Scientist: The target is a cupin from Rhodospirillales: MQDIREESEEVLYTTADIATAGDADIAALKERAARNPRKRCRLCTHSDSLAELHGMLIVHGRDAYVRPHRHAGKAETLHVIEGTAVLVVFDGDGAITRAEALAPVGSGRSFYYRMPEGVFHSLLITSDWLVFYESTTGPFDRTKTENAPWSPEDGDDDDVKDYMARLLGEADCLAANSEK

The starting nanobody, numbered sequentially along its chain, is: QVQLVESGGGSVQAGGSLRLSCVASGDILSAPSIGWFRQAPGKEREGVAALVLLYDYDYYADSVKGRFTVSLDNAKNTVYLQMNSLKPEDTALYYCAARLLDDSDSGENPFKRYWGQGTQVTVSA

In silico complex, binder last:
Amino acid sequence: MQDIREESEEVLYTTADIATAGDADIAALKERAARNPRKRCRLCTHSDSLAELHGMLIVHGRDAYVRPHRHAGKAETLHVIEGTAVLVVFDGDGAITRAEALAPVGSGRSFYYRMPEGVFHSLLITSDWLVFYESTTGPFDRTKTENAPWSPEDGDDDDVKDYMARLLGEADCLAANSEK
Amino acid sequence: QVQLVESGGGSVQAGGSLRLSCVASGDILSAPSIGWFRQAPGKEREGVAALVLLYDYDYYADSVKGRFTVSLDNAKNTVYLQMNSLKPEDTALYYCAARLLDDSDSGENPFKRYWGQGTQVTVSA
């Protein structure tokens, strides 16, 4: 990876005016993610958190916890590049209202979604690695992200593992009802 | 090519027990989860239990919790559904299903759900 500023072990920024990413960048992101506790790493293609357009190439390992959350005042998009996951959408009480299998283009499954503001959602990773591109609006404002109050906090490893297991079982049962 | 075959269905009186088997050809153990589903006449298919292999966890729908148990025999590549305290409402065609990698070279859906043919469970009052 060239022209990179390291913000943390999980967050990289490009310093290039015209940012490109390929297989070598994905491999480097996986290597970094494998060595950190949360098994995730991203390359931000925007210059800093104040940019109006945020675009990120993201790698999560199988054990990465995508805590259920929602955003105020912005939508986000997600495009699956490699691996498989289940998108889970919740109501305000924590019940799953929608589950969608995601896989790369050419798989016959959805490879993309746009998530509007205010919707609680999460991802359950079902492959060794999930590689995806995410876009949203900036500037970044942490106060505009709300973690779901029913969900376990990051760091509560046993609770997180049990929660993700329950969600995957429930989502799998729910998705079968919608499959034709 | 993956195939799933259910067996163990039959007729039983209310309060009775049955054990269903789901034998897989192919690599069933690579699936994130293996589910049991049922469809009663005139109703939609519903998931009743899942063996969530990715997390070593057993999931049950509320309607069967405490009465049904899933288990796995790795050596036989077989998933079981033990059904106890059966009720007439449990009468349905029961299926197992799993999302498995398609090991064909066709480039088809690599995360495809495979279904068995189903086995009938009838519970008389």
């Amino acid at each position: 990876m060239q022209d990179i500023r390291e913000e943390s072990e999980e967050v990289l920024y490009t310093t290039a005016d015209i940012a490109t990413a390929g297989d070598a960048d994905i491999a480097a992101l996986k290597e970094r993610a494998a060595r950190n506790p949360r098994k995730r790493c991203r390359l931000c293609t925007h210059s800093d958190s104040l940019a109006e357009l945020h675009g990120m190439l993201i790698v999560h390992g199988r054990d990465a916890y995508v805590r259920p959350h929602r955003h105020a005042g912005k939508a986000e998009t997600l495009h699956v590049i490699e691996g498989t996951a289940v998108l889970v959408v919740f109501d305000g009480d924590g019940a799953i209202t929608r589950a969608e299998a995601l896989a790369p283009v050419g798989s016959g499954r959805s490879f993309y979604y746009r998530m509007p503001e205010g919707v609680f959602h999460s991802l359950l990773i079902t492959s060794d690695w999930l590689v995806f591109y995410e876009s949203t609006t900036g500037p970044f404002d942490r106060t505009k992200t709300e973690n779901a109050p029913w969900s376990p906090e990051d760091g509560d490893d046993d609770d997180v593992k049990d929660y993700m297991a329950r969600l995957l079982g429930e989502a799998d049962c729910l998705a079968a009802n919608s499959e034709k | 090519q993956v195939q799933l075959v259910e067996s163990g269905g039959g007729s039983v009186q209310a309060g009775g027990s049955l054990r269903l088997s789901c034998v897989a050809s192919g690599d069933i153990l690579s699936a994130p989860s293996i589910g049991w589903f049922r469809q009663a006449p005139g109703k939609e298919r519903e998931g009743v239990a899942a063996l969530v292999l990715l997390y070593d966890y057993d999931y049950y729908a509320d309607s069967v919790k405490g009465r049904f148990t899933v288990s796995l025999d790795n050596a036989k590549n077989t998933v079981y559904l033990q059904m106890n305290s059966l009720k007439p409402e449990d009468t349905a065609l029961y299926y197992c299903a799993a999302r498995l990698l398609d090991d064909s070279d066709s480039g088809e859906n690599p995360f495809k759900r495979y279904w068995g043919q189903g086995t009938q469970v009838t519970v008389s009052a």

All structures and binding effects here are computed, so however plausible they seem, none has been measured.

What does S33T/N109D do? The binder's Ser33, in CDR1, hydrogen-bonds to target Asp172, and its Asn109, in CDR3, rests against target Ser107.

Colleague: The pair is predicted to boost binding and becomes the current lead. Thr33 keeps the hydrogen bond and adds packing against target Leu168 and Asp172, while Asp109 forms a salt bridge with the target's Arg109. Either substitution could be responsible.

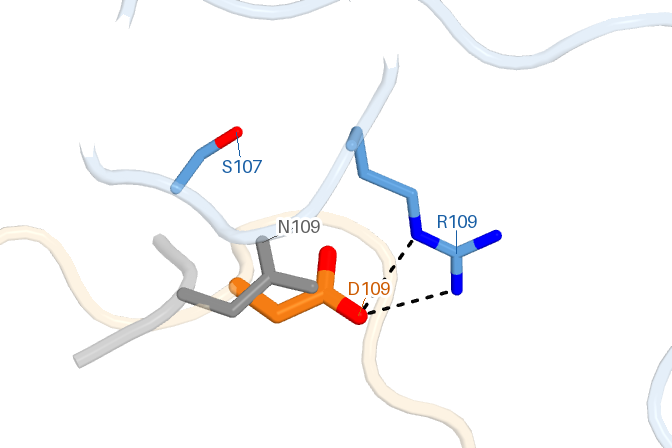
N109D beside target Ser107 and Arg109, with the old side chain gray, the new one orange and target residues blue. These views use one predicted model apiece and draw its polar contacts as dashes; some don't hold up in repeat predictions, and the text doesn't count them.

Scientist: What about P32L? That CDR1 proline has no stable contact with the target in the current lead.

Colleague: Predicted affinity increases, so Leu32 is carried forward. It reaches target Thr126 and Leu168, and binder Leu101 now meets Thr126 too. The longer nonpolar side chain probably covers surface that proline leaves open.

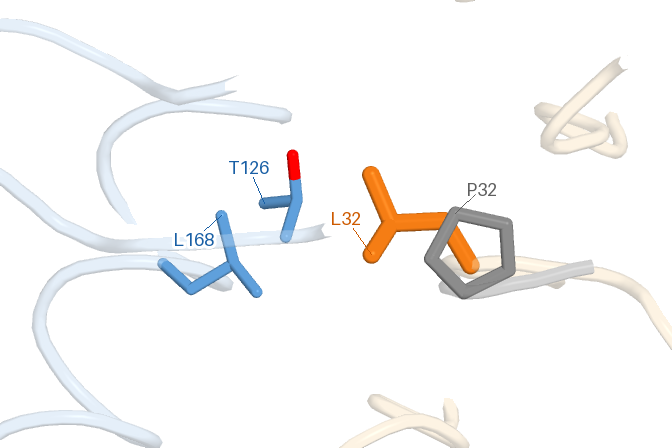
P32L with target Thr126 and Leu168.

Scientist: In CDR2, Tyr55 lies against Met164, Ala165 and Leu168 on a target helix. How does Y55L fare?

Colleague: It is expected to hurt. Leucine touches the same three residues, but binder Leu54 loses target Leu168, and binder Phe111 loses a backbone hydrogen bond to target Arg109. The cost may lie in these indirect shifts.

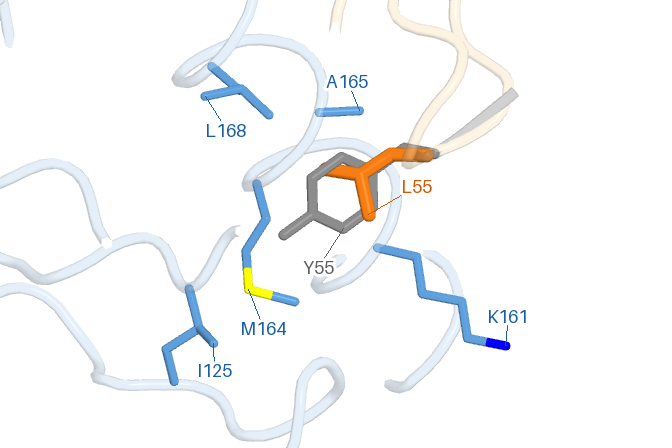
Y55L with target Ile125, Lys161, Met164, Ala165 and Leu168.

Scientist: And Y55E, putting a charge against that same patch?

Colleague: Predicted affinity is about unchanged, and the current lead stays. Glutamate keeps only Ala165 and sits near the target's like-charged Asp63, while binder Leu54 loses Thr126 and Leu168. The contacts don't explain why this is tolerated better than leucine.

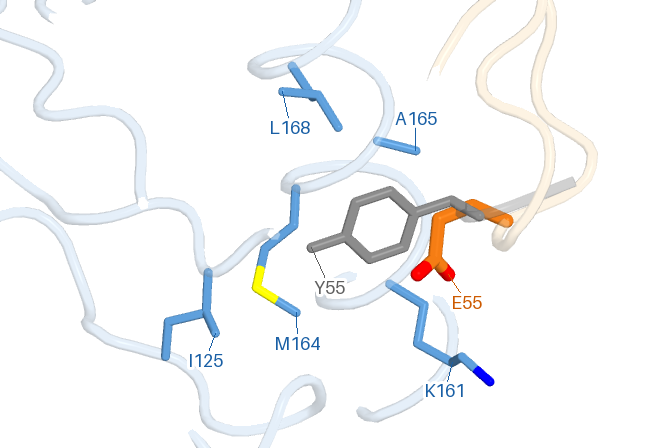
Y55E with target Ile125, Lys161, Met164, Ala165 and Leu168.

Scientist: Next is L32E/V52I. Leu32 touches target Thr126 and Leu168, and Val52, in CDR2, also touches Leu168.

Colleague: Predicted affinity is far lower. Ile52 keeps Leu168 and adds target Gly169, but Glu32 retains only Thr126, and binder Leu54 also comes off Leu168. A charge beside this hydrophobic cluster may be costly, though the bulkier isoleucine could contribute.

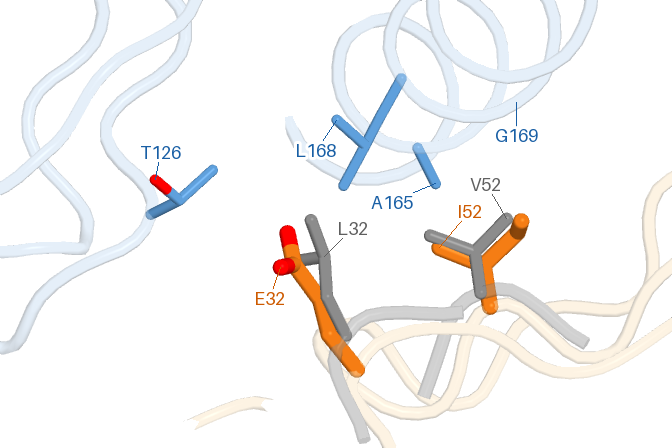
L32E/V52I with target Thr126, Ala165, Leu168 and Gly169.

Scientist: Leu54, in CDR2, spans target Arg62, Thr126 and Leu168. What happens with L54V?

Colleague: That is predicted to diminish binding. Valine reaches only Arg62, and binder Leu101 and Phe111 lose contacts too, although Tyr55 gains a hydrogen bond to the backbone of target Ile125. Valine seems too short to bridge the patch.

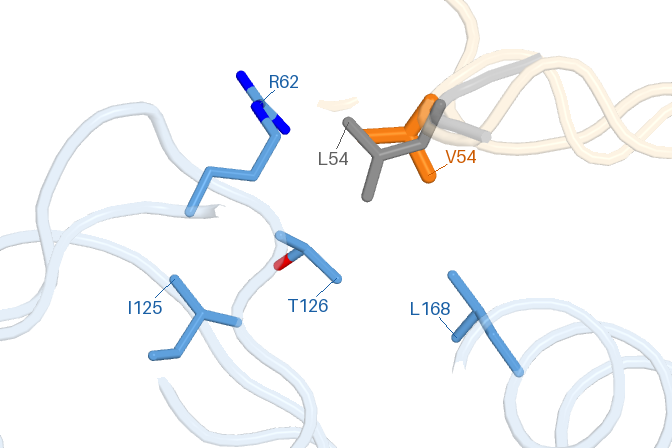
L54V with target Arg62, Ile125, Thr126 and Leu168.

Scientist: Take Y57Q/D109Y. Tyr57, in CDR2, covers target Asp162, Ala165 and Arg166, and Asp109 pairs with target Arg109.

Colleague: The variant is expected to reduce affinity sharply. Gln57 touches Lys161 and Ala165, and Tyr109 meets Gly108 with no salt bridge. Giving up both an aromatic ring on the helix and a charge pair may explain it, but their shares can't be separated.

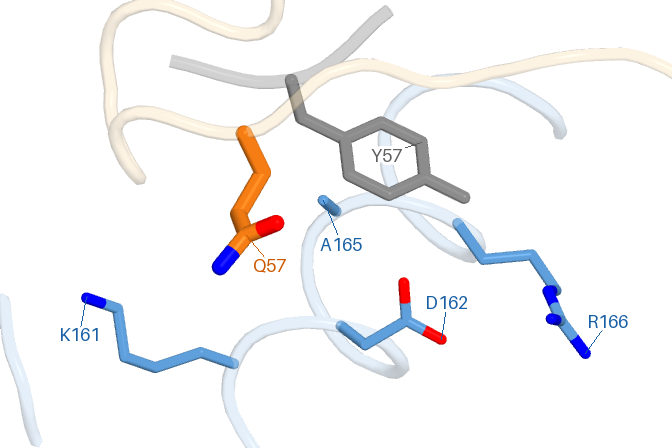
Y57Q with target Lys161, Asp162, Ala165 and Arg166.

Scientist: How about P110L? This CDR3 proline nestles against target Thr84, Ala103 and Ser107.

Colleague: Predicted affinity holds about level, so proline stays. Leu110 keeps Thr84 and gains a backbone hydrogen bond to target Arg109, while binder Asp109 loses its salt bridge. Perhaps these offset each other, or the bridge is worth little.

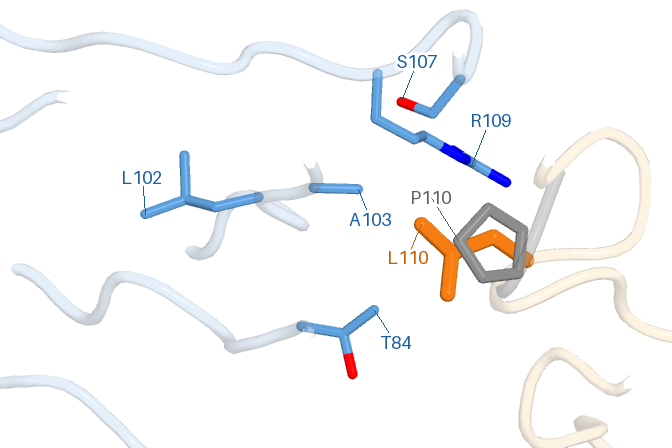
P110L with target Thr84, Leu102, Ala103, Ser107 and Arg109.

Scientist: Now V52F/R113Y. Val52 sits on target Leu168. Arg113, in CDR3, forms salt bridges with target Asp172 and Glu179 and a hydrogen bond to the Asp172 backbone.

Colleague: Predicted affinity decreases steeply. No reliable pose emerges, so there are no new contacts to read. Tyrosine cannot supply arginine's positive charge, and phenylalanine may crowd the helix; either could be enough.

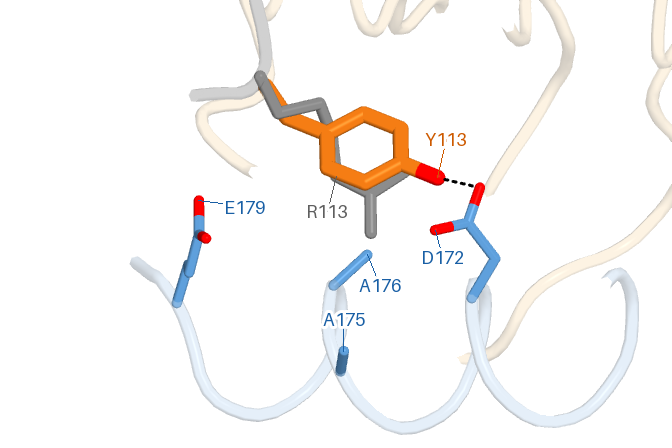
R113Y with target Asp172, Ala175, Ala176 and Glu179.

Scientist: What of G107M/F111L, both in CDR3? The binder's Gly107 only grazes target Gly106. Phe111 contacts target Thr84, Val86, Ala101 and Arg109, with a backbone hydrogen bond to that arginine.

Colleague: Together they are expected to hurt. Met107 still only brushes Gly106. Leu111 keeps the hydrogen bond but loses the packing with Val86 and Arg109, and contacts around Thr126 thin out. The missing ring is a likely cause, though it isn't isolated.

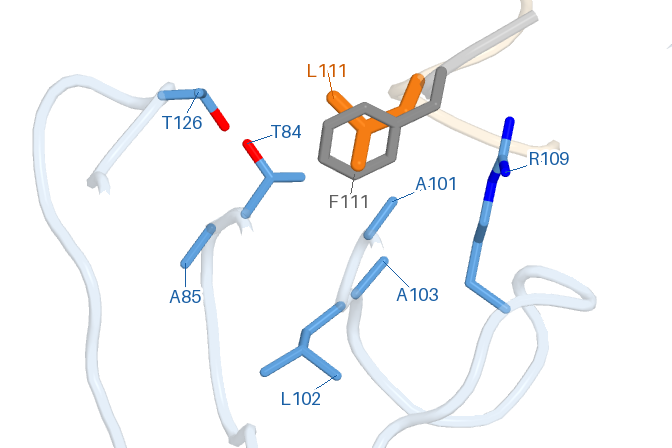
F111L with target Thr84, Ala85, Ala101, Leu102, Ala103, Arg109 and Thr126.

Scientist: And V52S/L54I? Both original residues touch target Leu168, and Leu54 also reaches Arg62 and Thr126.

Colleague: This is predicted to diminish binding greatly, and its placement on the target is uncertain. Serine removes nonpolar surface, while isoleucine branches near the backbone, as valine does at 54. Together they may undo the packing around Leu168.

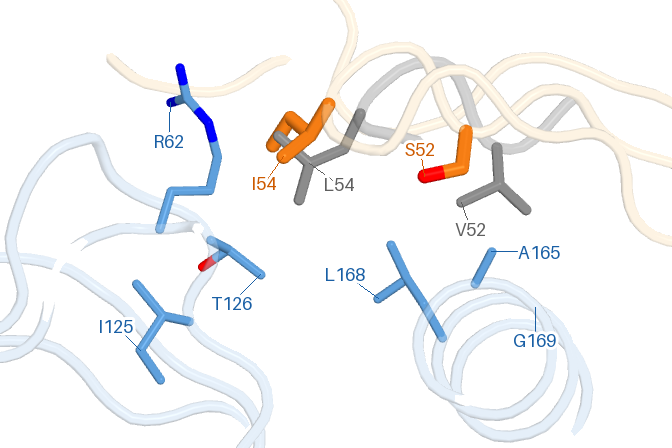
V52S/L54I with target Arg62, Ile125, Thr126, Ala165, Leu168 and Gly169.

Scientist: Tyr59, in CDR2, runs along target Arg166, Gly169, Glu170 and Cys173. What does Y59G do?

Colleague: Predicted affinity is lower. Glycine makes no lasting contact, and binder Leu54 loses Thr126 and Leu168. The ring probably covers the flat spot that Gly169 leaves on the helix, and may steady the loop as well.

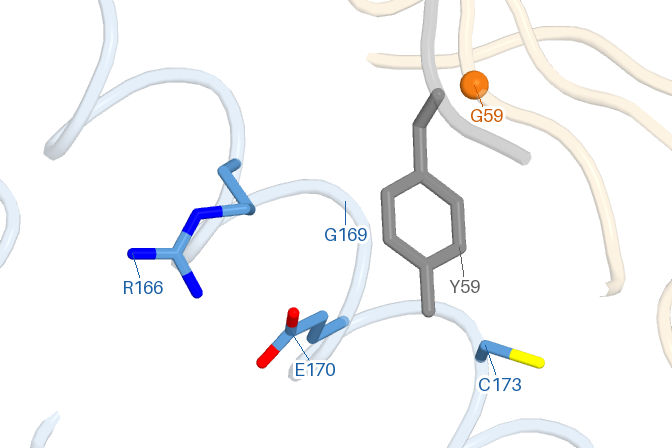
Y59G with target Arg166, Gly169, Glu170 and Cys173.

Scientist: D109N puts the starting asparagine back in place of the aspartate paired with target Arg109. How does that go?

Colleague: It is expected to enhance affinity, giving a new current lead. The salt bridge goes, but Asn109 makes a backbone-to-backbone hydrogen bond with target Ser107. Binder Pro110 trades Thr84 and Ala103 for packing and a backbone hydrogen bond with Arg109, and Phe111 gains Thr126. How the loop sits may matter more than the charge. It also hints that Thr33 drove the first gain, though Leu32 has arrived since.

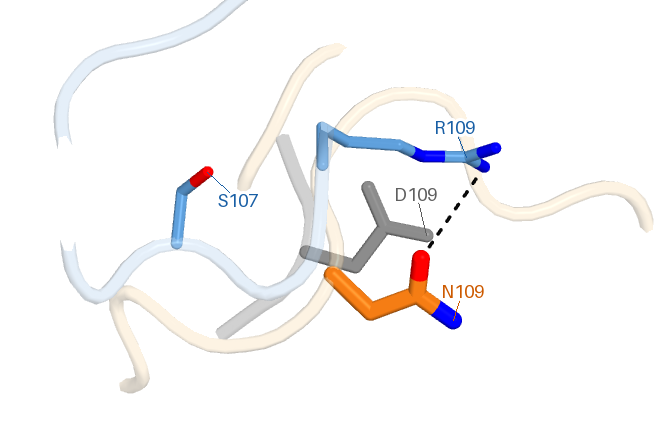
D109N with target Ser107 and Arg109.

Scientist: Consider Y55D/L101Y. Tyr55 still lies on target Met164, Ala165 and Leu168, and the binder's Leu101, in CDR3, touches Thr126.

Colleague: Predicted affinity decreases. Asp55 keeps only Ala165, Tyr101 just skims Arg62 and Thr126, and binder Leu54 loses Thr126. Since glutamate at 55 is tolerated, Tyr101 may be the problem, but the shorter aspartate can't be excluded.

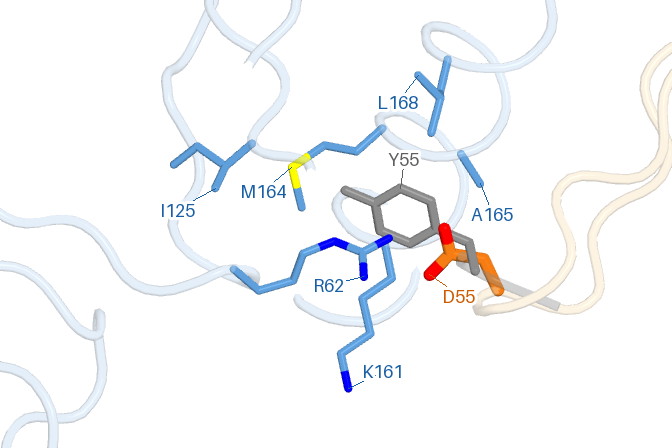
Y55D with target Arg62, Ile125, Lys161, Met164, Ala165 and Leu168.

Scientist: What about D58P/N109E? Asp58, in CDR2, has no consistent target contact, and Asn109 has that backbone bond to target Ser107.

Colleague: This variant is expected to help, and it takes over as the current lead. Glu109 packs against target Arg109 and forms a salt bridge with it. Pro58 stays off the target, though neighboring Tyr57 gains Asp162; binder Arg113 and Trp115 lose Ala176. Glutamate's extra reach may allow the charge pair without straining CDR3, or proline may stiffen CDR2. Neither is tested alone.

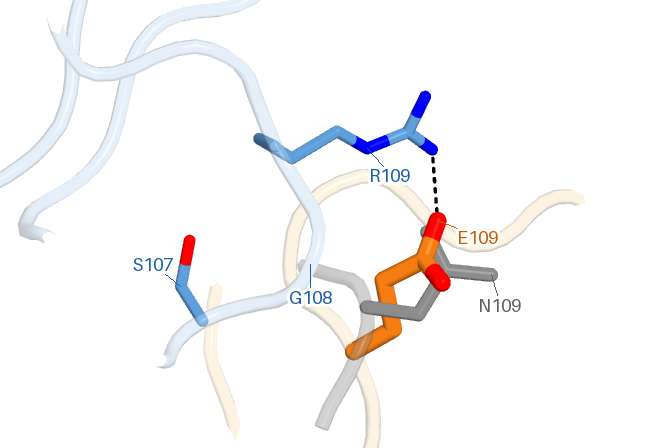
N109E with target Ser107, Gly108 and Arg109.

Scientist: And T33K? Thr33 presses against target Asp172 and hydrogen-bonds to it.

Colleague: Predicted affinity is much lower, with no dependable pose, so Thr33 stays. Although lysine's charge complements aspartate, it is probably too long for a site that accepts serine and threonine. Binder Arg99 and Arg113 also already pair with Asp172.

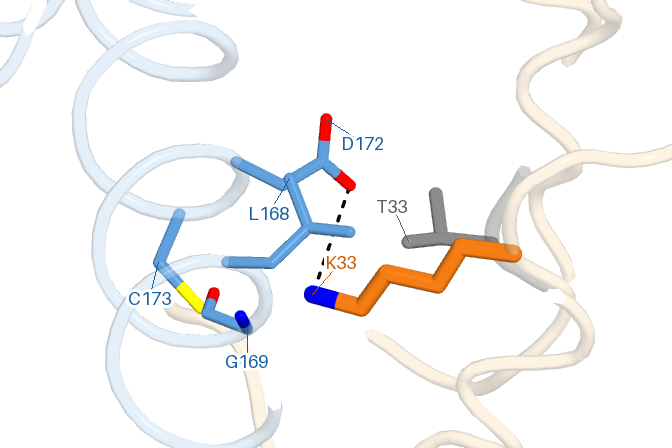
T33K with target Leu168, Gly169, Asp172 and Cys173.

Scientist: Which design comes out best overall?

Colleague: The one carrying P32L/S33T/D58P/N109E. Its predicted affinity is far higher than the starting nanobody's, and its interface is modelled with confidence. Its sequence is: QVQLVESGGGSVQAGGSLRLSCVASGDILSALTIGWFRQAPGKEREGVAALVLLYDYPYYADSVKGRFTVSLDNAKNTVYLQMNSLKPEDTALYYCAARLLDDSDSGEEPFKRYWGQGTQVTVSA

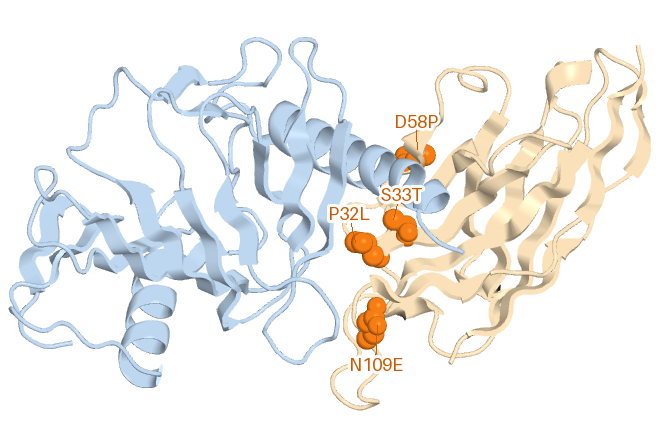
The final complex, with the target pale blue, the binder pale orange and side chains that differ from the start as orange spheres.

Scientist: So what does this target want from a binder?

Colleague: The predictions favor nonpolar cover around target Leu168 and Thr126, supplied by binder Leu32, Val52, Leu54 and Leu101. Along the helix they favor tyrosine at 59 and probably 57, with framework Phe37 against Cys173 and Ala176. Tyr55 fits too, although glutamate does about as well.

For target Asp172 and Glu179, they favor a small hydroxyl side chain at binder position 33 alongside Arg99 and Arg113, though Arg99 is never varied and Arg113 changes only in a pair. Near target Arg109, the best design has the Phe111 ring, backbone hydrogen bonds from positions 110 and 111, and glutamate at 109. A salt bridge there is no guarantee, since asparagine outperforms aspartate.

Avoid lysine at 33, valine at 54, leucine at 55 and glycine at 59. Be wary, too, of a charge at 32 or any replacement of Val52, although the predictions against those come only from paired substitutions.